User: What chemical problem does this site pose for an antibody?

Model: The target, a methylated-DNA--[protein]-cysteine S-methyltransferase from Actinomycetota, presents loops and helices that mix acids, lysines and hydrophobic side chains. A binder must cover that surface while replacing the hydrogen bonds its polar groups make with water. Every structure and binding effect here is a computational call, not a measurement.

User: These are the sequences, numbered sequentially along each chain.

Target: MNKVAEFSSPFGNMFIAFNELGITGSALTQTTSLDQFCEKTKNFTGAGCEKISSLPQRLLKALTLWGKKHDDSGLIFDFGSSTSFQQNVWNACLAIPFGSTLSYGELAALVKNPKAARAVGSALGVNPFLILIPCHRVIGSDGNLGGYAGGINLKSFLLEVEEAK

Starting antibody Fv: VH: EVQLVESGGGLIQPGGSLRLSCVVSGFSIRGNAMSWIRQAPGKGLEWVSVIRSSGKTYYADSVKGRFTISRDSSQNTLYLQMNSLRAEDTAVYYCARGGKAFNAWGQGTLVTVSS VL: DIQMTQSPSPLSASVGDRVTITCQASQDIDSRLNWYQQKPGKAPKLLIHDASSLYAGVPSRFSGSGSGTDFTFTISSLQPEDIATYYCQQSYDLPRTFGGGTKVEIK

Structure prediction before any mutation:
């Protein structure tokens, strides 16, 4: 069973899904309904969601540290039954500095499959941890933003906010 | 493969001008903040200038009014125009990707300002 | 401008030693501190960003910690290839400023 609560982030208000193992999903509330977010989280985890009024204190502290100080060290993710490749791609995204980008090819090289830029793009497209796992920091080598699970306008917004802050 | 290749360094007299170039491959400068960072011989690193992805530019006080950062996205090239050069501008000049953390660097080009 | 004070400099240690370098900012910079390695005649390389996050491909023997004004960089077990000068750099405000560097040598 996942629990869902809201968190006010520097990028806007967010839904945060979690279980006893860790975070199971995240998204901006302005780009998805609670029902859509919970359906995505159910598809990813195999478990339903219960909306609660407030985050547990440990998770709130970790998210606040992430939001205020760009310190994600307290964030613990439950990757569920995702593939090893997906987990490698998502972990490589976590290594991209705030306000920086990498190309899809650079990320493919980091996961030791340099011809896998398309597969990297597919793994990024199913990222259930929007914003927290910063797949928006991956762009085309030609400067094209490419796709983003939250939409290209959101990707552009996130990149602009990160550069300005 | 990401590469940044600086050129245009050399020996110049005080008051002279040089233009540094940094040709980038493996990513587009259009989508990235780009910086110049310098290192005087035997000394530490000093940030010089940044051009953000928006096109907005910023400079260290030591170079403001004398140096101009610019870019040509069609040639994927970053520039640093250096005017009114002084002896204290003597350094290896690095081109770097980023405006906060610098996650890719060229090998640098040496500028020597001496009479 | 935010001043970054780095110590020690220089530092000698043996292979296998735990090496610790400190960096102090002249004001609170949150966790907006980066660490670089520069080998002789080479460009710097980013190792750690935002105080404690390892950059992609960086070996796990490198770590960083701290927030506010006091930051620490650690090599858990010094290797021969770690001979280099290490720099901290704040990304809190413009101009970006670097520490003076710590040259790490094998004794």
């Amino acid at each position: 069973m996942n629990k869902v609560a809201e968190f006010s982030s520097p990028f806007g208000n967010m839904f945060i899904a979690f279980n006893e193992l860790g975070i199971t999903g995240s998204a901006l509330t302005q780009t998805t309904s609670l029902d859509q977010f919970c359906e995505k989280t159910k598809n990813f985890t195999g478990a339903g969601c219960e909306k609660i009024s407030s985050l547990p204190q440990r998770l709130l502290k970790a998210l606040t540290l992430w939001g205020k100080k760009h310190d994600d060290s307290g964030l613990i993710f439950d990757f569920g039954s995702s593939t090893s490749f997906q987990q490698n791609v998502w972990n490589a995204c976590l290594a991209i500095p705030f306000g920086s980008t990498l190309s899809y090819g650079e990320l493919a090289a980091l996961v030791k499959n340099p011809k896998a830029a398309r597969a990297v793009g597919s793994a990024l497209g199913v990222n259930p941890f929007l914003i927290l796992i910063p797949c928006h920091r991956v762009i085309g080598s030609d400067g094209n933003l490419g796709g983003y699970a939250g939409g290209i306008n959101l990707k552009s917004f996130l990149l602009e906010v990160e550069e300005a802050k | 493969e990401v590469q940044l290749v600086e050129s245009g360094g050399g020996l110049i007299q005080p008051g002279g001008s040089l233009r540094l170039s940094c040709v980038v491959s493996g990513f587009s400068i259009r989508g990235n903040a780009m910086s110049w960072i310098r290192q005087a011989p035997g000394k530490g690193l000093e940030w010089v200038s940044v051009i953000r992805s928006s096109g907005k530019t910023y400079y260290a006080d030591s170079v403001k009014g004398r140096f101009t950062i610019s870019r040509d996205s069609s040639q994927n090239t970053l520039y640093l125009q250096m005017n009114s050069l002084r002896a204290e501008d003597t350094a290896v000049y690095y081109c770097a990707r980023g405006g906060k953390a610098f996650n890719a660097w060229g090998q640098g080009t040496l500028v020597t300002v001496s009479s | 401008d935010i001043q970054m004070t780095q110590s020690p400099s220089p530092l000698s240690a043996s292979v296998g030693d735990r090496v610790t370098i400190t960096c102090q900012a002249s004001q609170d910079i949150d966790s907006r501190l980066n660490w670089y390695q520069q080998k002789p005649g080479k460009a710097p390389k980013l190792l750690i960003h935002d105080a404690s996050s390892l950059y992609a491909g960086v070996p796990s023997r490198f770590s960083g910690s701290g927030s506010g004004t006091d930051f620490t960089f650690t090599i858990s077990s010094l290797q021969p290839e770690d001979i280099a000068t290490y720099y901290c750099q704040q990304s809190y405000d413009l101009p970006r400023t670097f520490g003076g560097g710590t040259k790490v040598e094998i004794k």

As a first step, will heavy F27S/S28R with light L54K engage the target more strongly?

Model: No, less strongly, by prediction. Heavy R28 keeps its backbone bond to target S141 and adds packing there, while heavy 27 loses a faint touch on target E106. Light 54 still only grazes the target. These small shifts hardly explain the drop, and the start remains the running best.

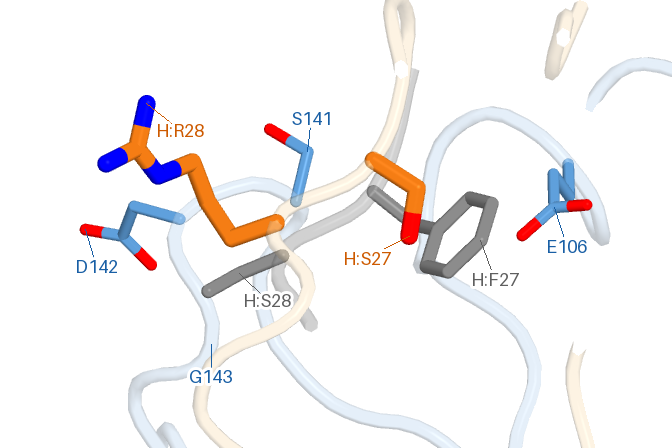
Heavy F27S/S28R near target E106, S141 and D142, with old side chains gray, new ones orange and target residues blue. Only one of the repeated predictions is pictured each time, with dashes for its possible hydrogen bonds; some don't hold up in repeat predictions, and the text doesn't count them.

User: Suppose we swap in heavy F27Y/N32S with light S31I. Is that an upgrade?

Model: Yes, a predicted upgrade, and it becomes the running best. Where phenylalanine only brushed the target, heavy Y27 hydrogen-bonds to target T101 and packs against T101, L102, S103 and I139. That may outweigh heavy 32's lost bond to T101 and light 31's looser contact with target K69, though no swap is isolated.

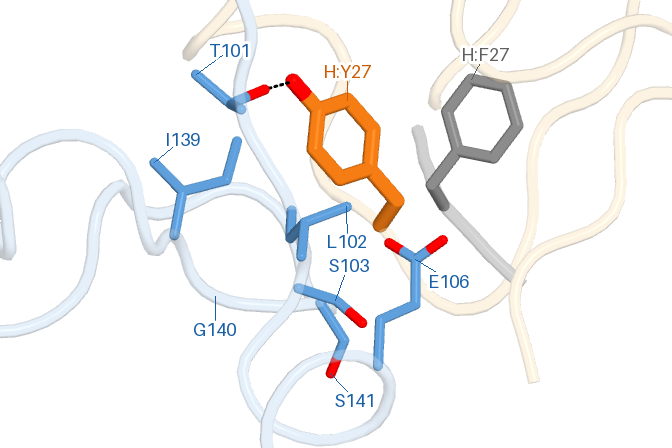
Heavy F27Y beside target T101, L102, S103 and I139.

User: Does heavy R52H/S54K/N103F retain less affinity than the running best?

Model: No, it is predicted to hold far more. In CDR-H2, K54 turns simple packing on target E160 into a salt bridge, while H52 still rests on target E163 without arginine's backbone bond. In CDR-H3, F103 trades a bond to target T101's backbone for packing on S100. The pose shifts, and heavy Y27 lets go of T101. Charge pairing and aromatic packing plausibly help, and all three swaps carry forward.

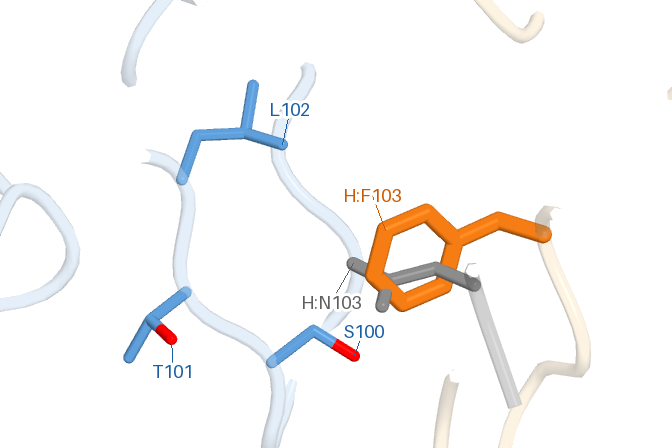
Heavy N103F beside target S100, T101 and L102.

User: Imagine it differs only by heavy F103Y and light D30S/D50S. How does affinity compare?

Model: Predicted affinity is roughly unchanged, so the running best stays. Heavy Y103 adds a bond to target T101's backbone and packing on L102. The light serines give up a salt bridge to target K69 and a backbone bond to F98. Gains and losses may cancel.

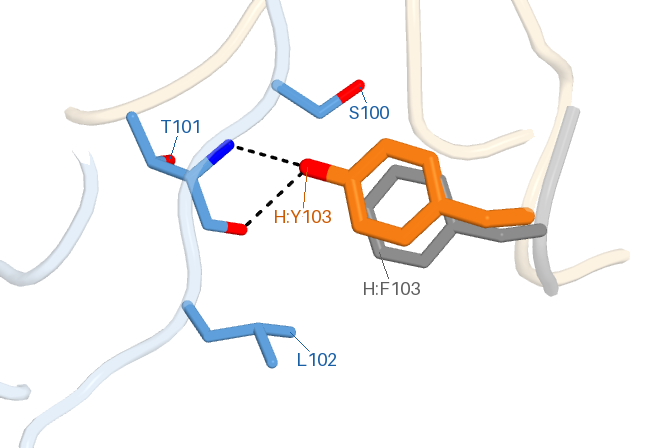
Heavy F103Y beside target S100, T101 and L102.

User: Is heavy G26K/A33R with light I31A a gain or a loss?

Model: A large predicted loss. Heavy R33, replacing an alanine that scarcely reached target E163, salt-bridges it and bonds to G99's backbone. Heavy K26 finds no partner, and light 31 stays on target D71. Bonds to target D142, N144 and K69 disappear elsewhere, so fitting the arginine may disturb its neighbours.

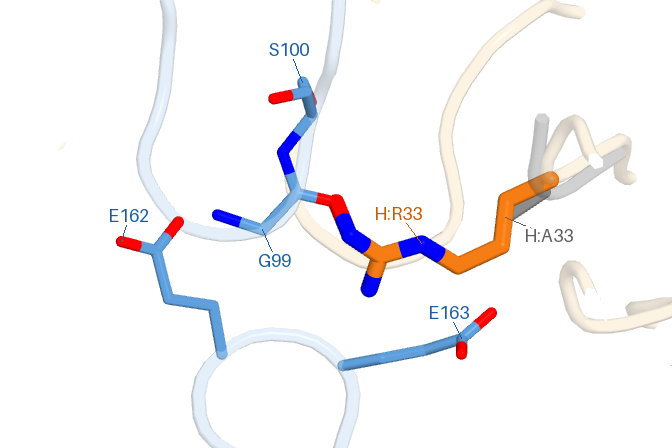
Heavy A33R near target G99 and E163.

User: Assume heavy S28G/G31S and light D50G go in. Is binding predicted to drop?

Model: Yes, it is predicted to drop. Heavy 31 gains a bond to target T101 and heavy G28 bonds to S141's backbone, but heavy 28 and R30 lose their bonds to target D142 and N144. Light G50 releases target F98. Loosening CDR-H1's hold may be the cost.

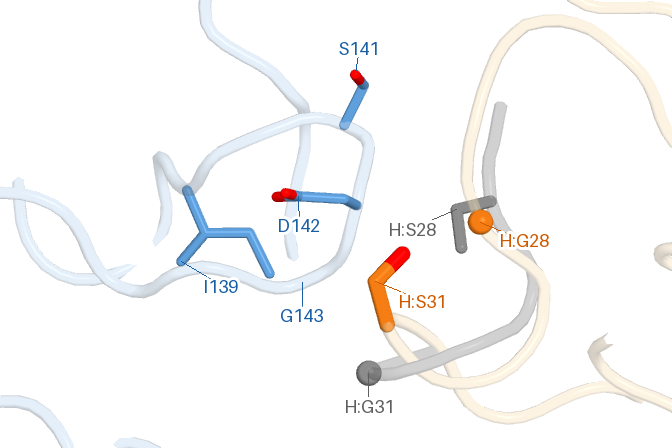
Heavy S28G/G31S near target I139, S141, D142 and G143.

User: Will light H49V/D50F/A56I engage the target more strongly?

Model: No, far less strongly in the prediction, and no reliable pose emerges. In the running best, light H49, a framework residue, and light D50 bond to the backbone of target A95 and F98, while light A56 rests on target L110. Hydrophobic side chains cannot make those bonds, which may contribute.

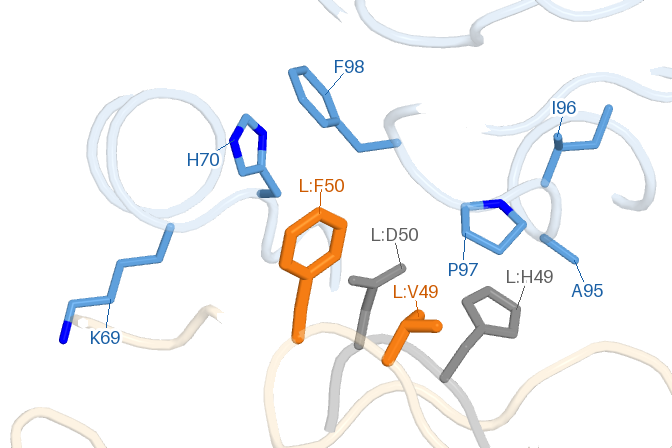
Light H49V/D50F near target A95, P97 and F98.

User: Would heavy R30Y with light D30E/H49V be an upgrade?

Model: No, a large predicted downgrade. Heavy Y30 loses arginine's bonds to target D142 and N144. Light E30 keeps its charge but not the salt bridge to target K69. Light V49 still packs on target P97 but cannot bond to A95. Each loss could matter.

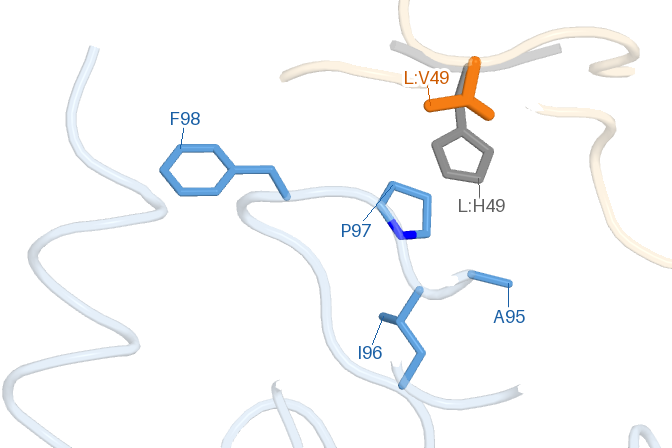
Light H49V beside target A95 and P97.

User: Does light I31S/R32K/D93N retain less affinity?

Model: Yes, it is predicted to retain less. Light R32 bonds to the backbone of target K69 and H70 and packs on H70 and F98; lysine keeps only the H70 packing. Neutral light N93 forfeits the salt bridge to target K165. Light S31's new bonds to K69 apparently cannot compensate.

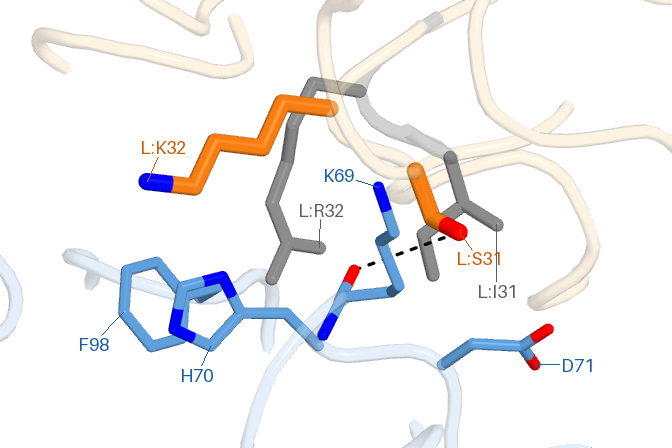
Light I31S/R32K near target K69, H70, D71 and F98.

User: How does a version with heavy G31H/A33V and light R96K compare?

Model: Its predicted affinity is lower. Heavy H31 and V33 turn glancing contacts into packing on target G143 and E163, and light K96 keeps the bond to target K165's backbone. Heavy S28 loses its bond to target D142, but the contacts offer no clear explanation.

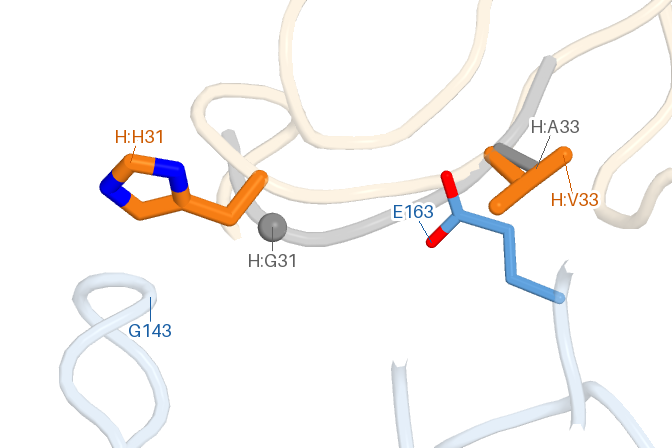
Heavy G31H/A33V beside target G143 and E163.

User: Is heavy S53L/R97Y with light H49M a gain or a loss?

Model: Seemingly a large loss, with no trustworthy pose predicted. The swaps remove the heavy S53 hydroxyl that bonds to target E163, the heavy R97 charge that pairs with target E106, and the light H49 ring that bonds to target A95. Their separate costs are unknown.

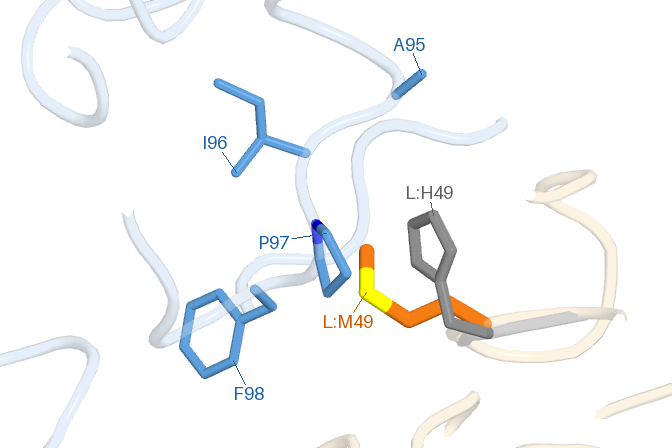
Light H49M, laid onto the running best's pose, near target A95 and P97.

User: With heavy R30N and light R32M/R96S, is binding predicted to drop?

Model: Yes, a drop is predicted. Heavy N30 and light S96 make no lasting contact, and light M32 packs on target F98 and K165 without hydrogen bonds. All three arginines bonded to target backbone, so their reach and hydrogen-bond donors probably matter.

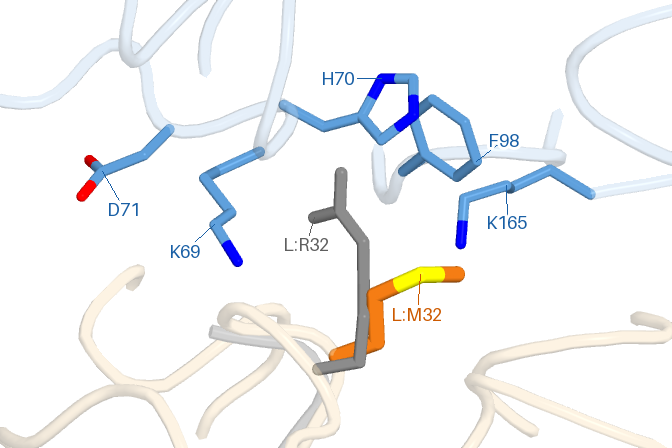
Light R32M near target K69, H70, F98 and K165.

User: Will heavy R97S/K100M with light D93Q engage more strongly?

Model: No, the prediction is far weaker, with no dependable pose. Gone are the charges behind heavy R97's bridge to target E106 and light D93's to K165, plus heavy K100's bond to target A164's backbone. Neutral side chains probably suit these spots poorly.

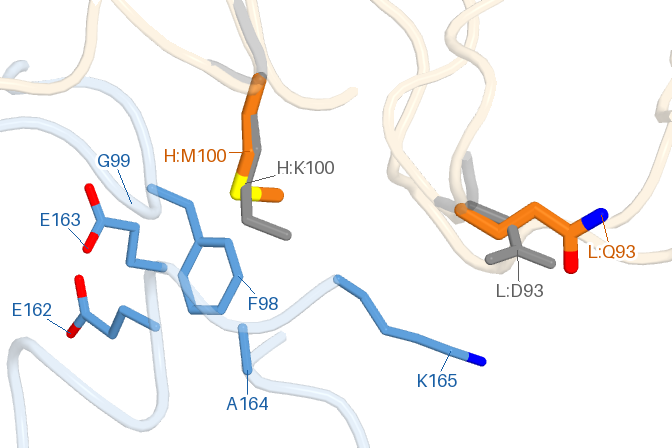
Heavy K100M and light D93Q, laid onto the running best's pose, near target F98, E163, A164 and K165.

User: Would heavy S28N with light D50W/A56W be an upgrade?

Model: No, a large predicted downgrade. Heavy N28 keeps serine's contacts. Light W56 extends from target L110 to A92 and V111, and light W50 exchanges its bond to target F98 for packing on H70 and F98. Light R32 loses its bonds to target K69 and H70, suggesting that the tryptophans crowd it out.

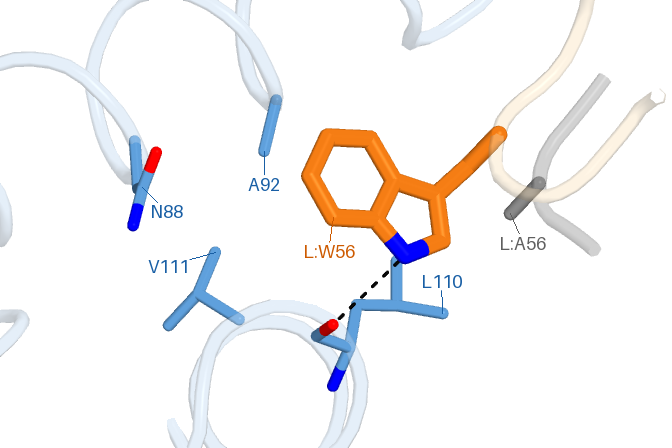
Light A56W beside target A92, L110 and V111.

User: Which design comes out best, and what does this target want?

Model: The step three design, carrying heavy F27Y/N32S/R52H/S54K/N103F and light S31I. It has a confidently modelled interface and is predicted to bind far better than the start.

Final sequence: VH: EVQLVESGGGLIQPGGSLRLSCVVSGYSIRGSAMSWIRQAPGKGLEWVSVIHSKGKTYYADSVKGRFTISRDSSQNTLYLQMNSLRAEDTAVYYCARGGKAFFAWGQGTLVTVSS VL: DIQMTQSPSPLSASVGDRVTITCQASQDIDIRLNWYQQKPGKAPKLLIHDASSLYAGVPSRFSGSGSGTDFTFTISSLQPEDIATYYCQQSYDLPRTFGGGTKVEIK

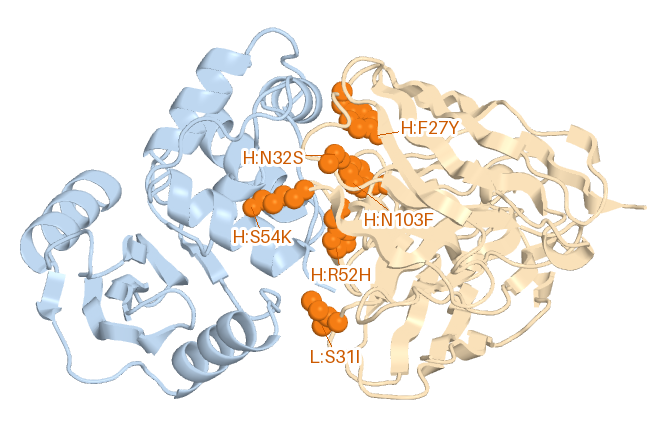
The final complex, with the target pale blue, the binder pale orange and side chains changed from the start as orange spheres.

Because swaps come in groups, single-position lessons are inferences. The predictions favor complementary charges: heavy K54 and R97 for target E160 and E106, and light D93 for target K165. They favor hydrogen-bond donors facing target backbone at heavy R30 and K100 and light R32 and H49, a small hydroxyl at heavy 53 for target E163, and aromatics at heavy 27 and 103. Serines at light 30 and 50 appear tolerable alongside heavy Y103. They disfavor enlarging heavy 31 or 33, bulky aromatics at light 50, and trading polar anchors for hydrophobic packing.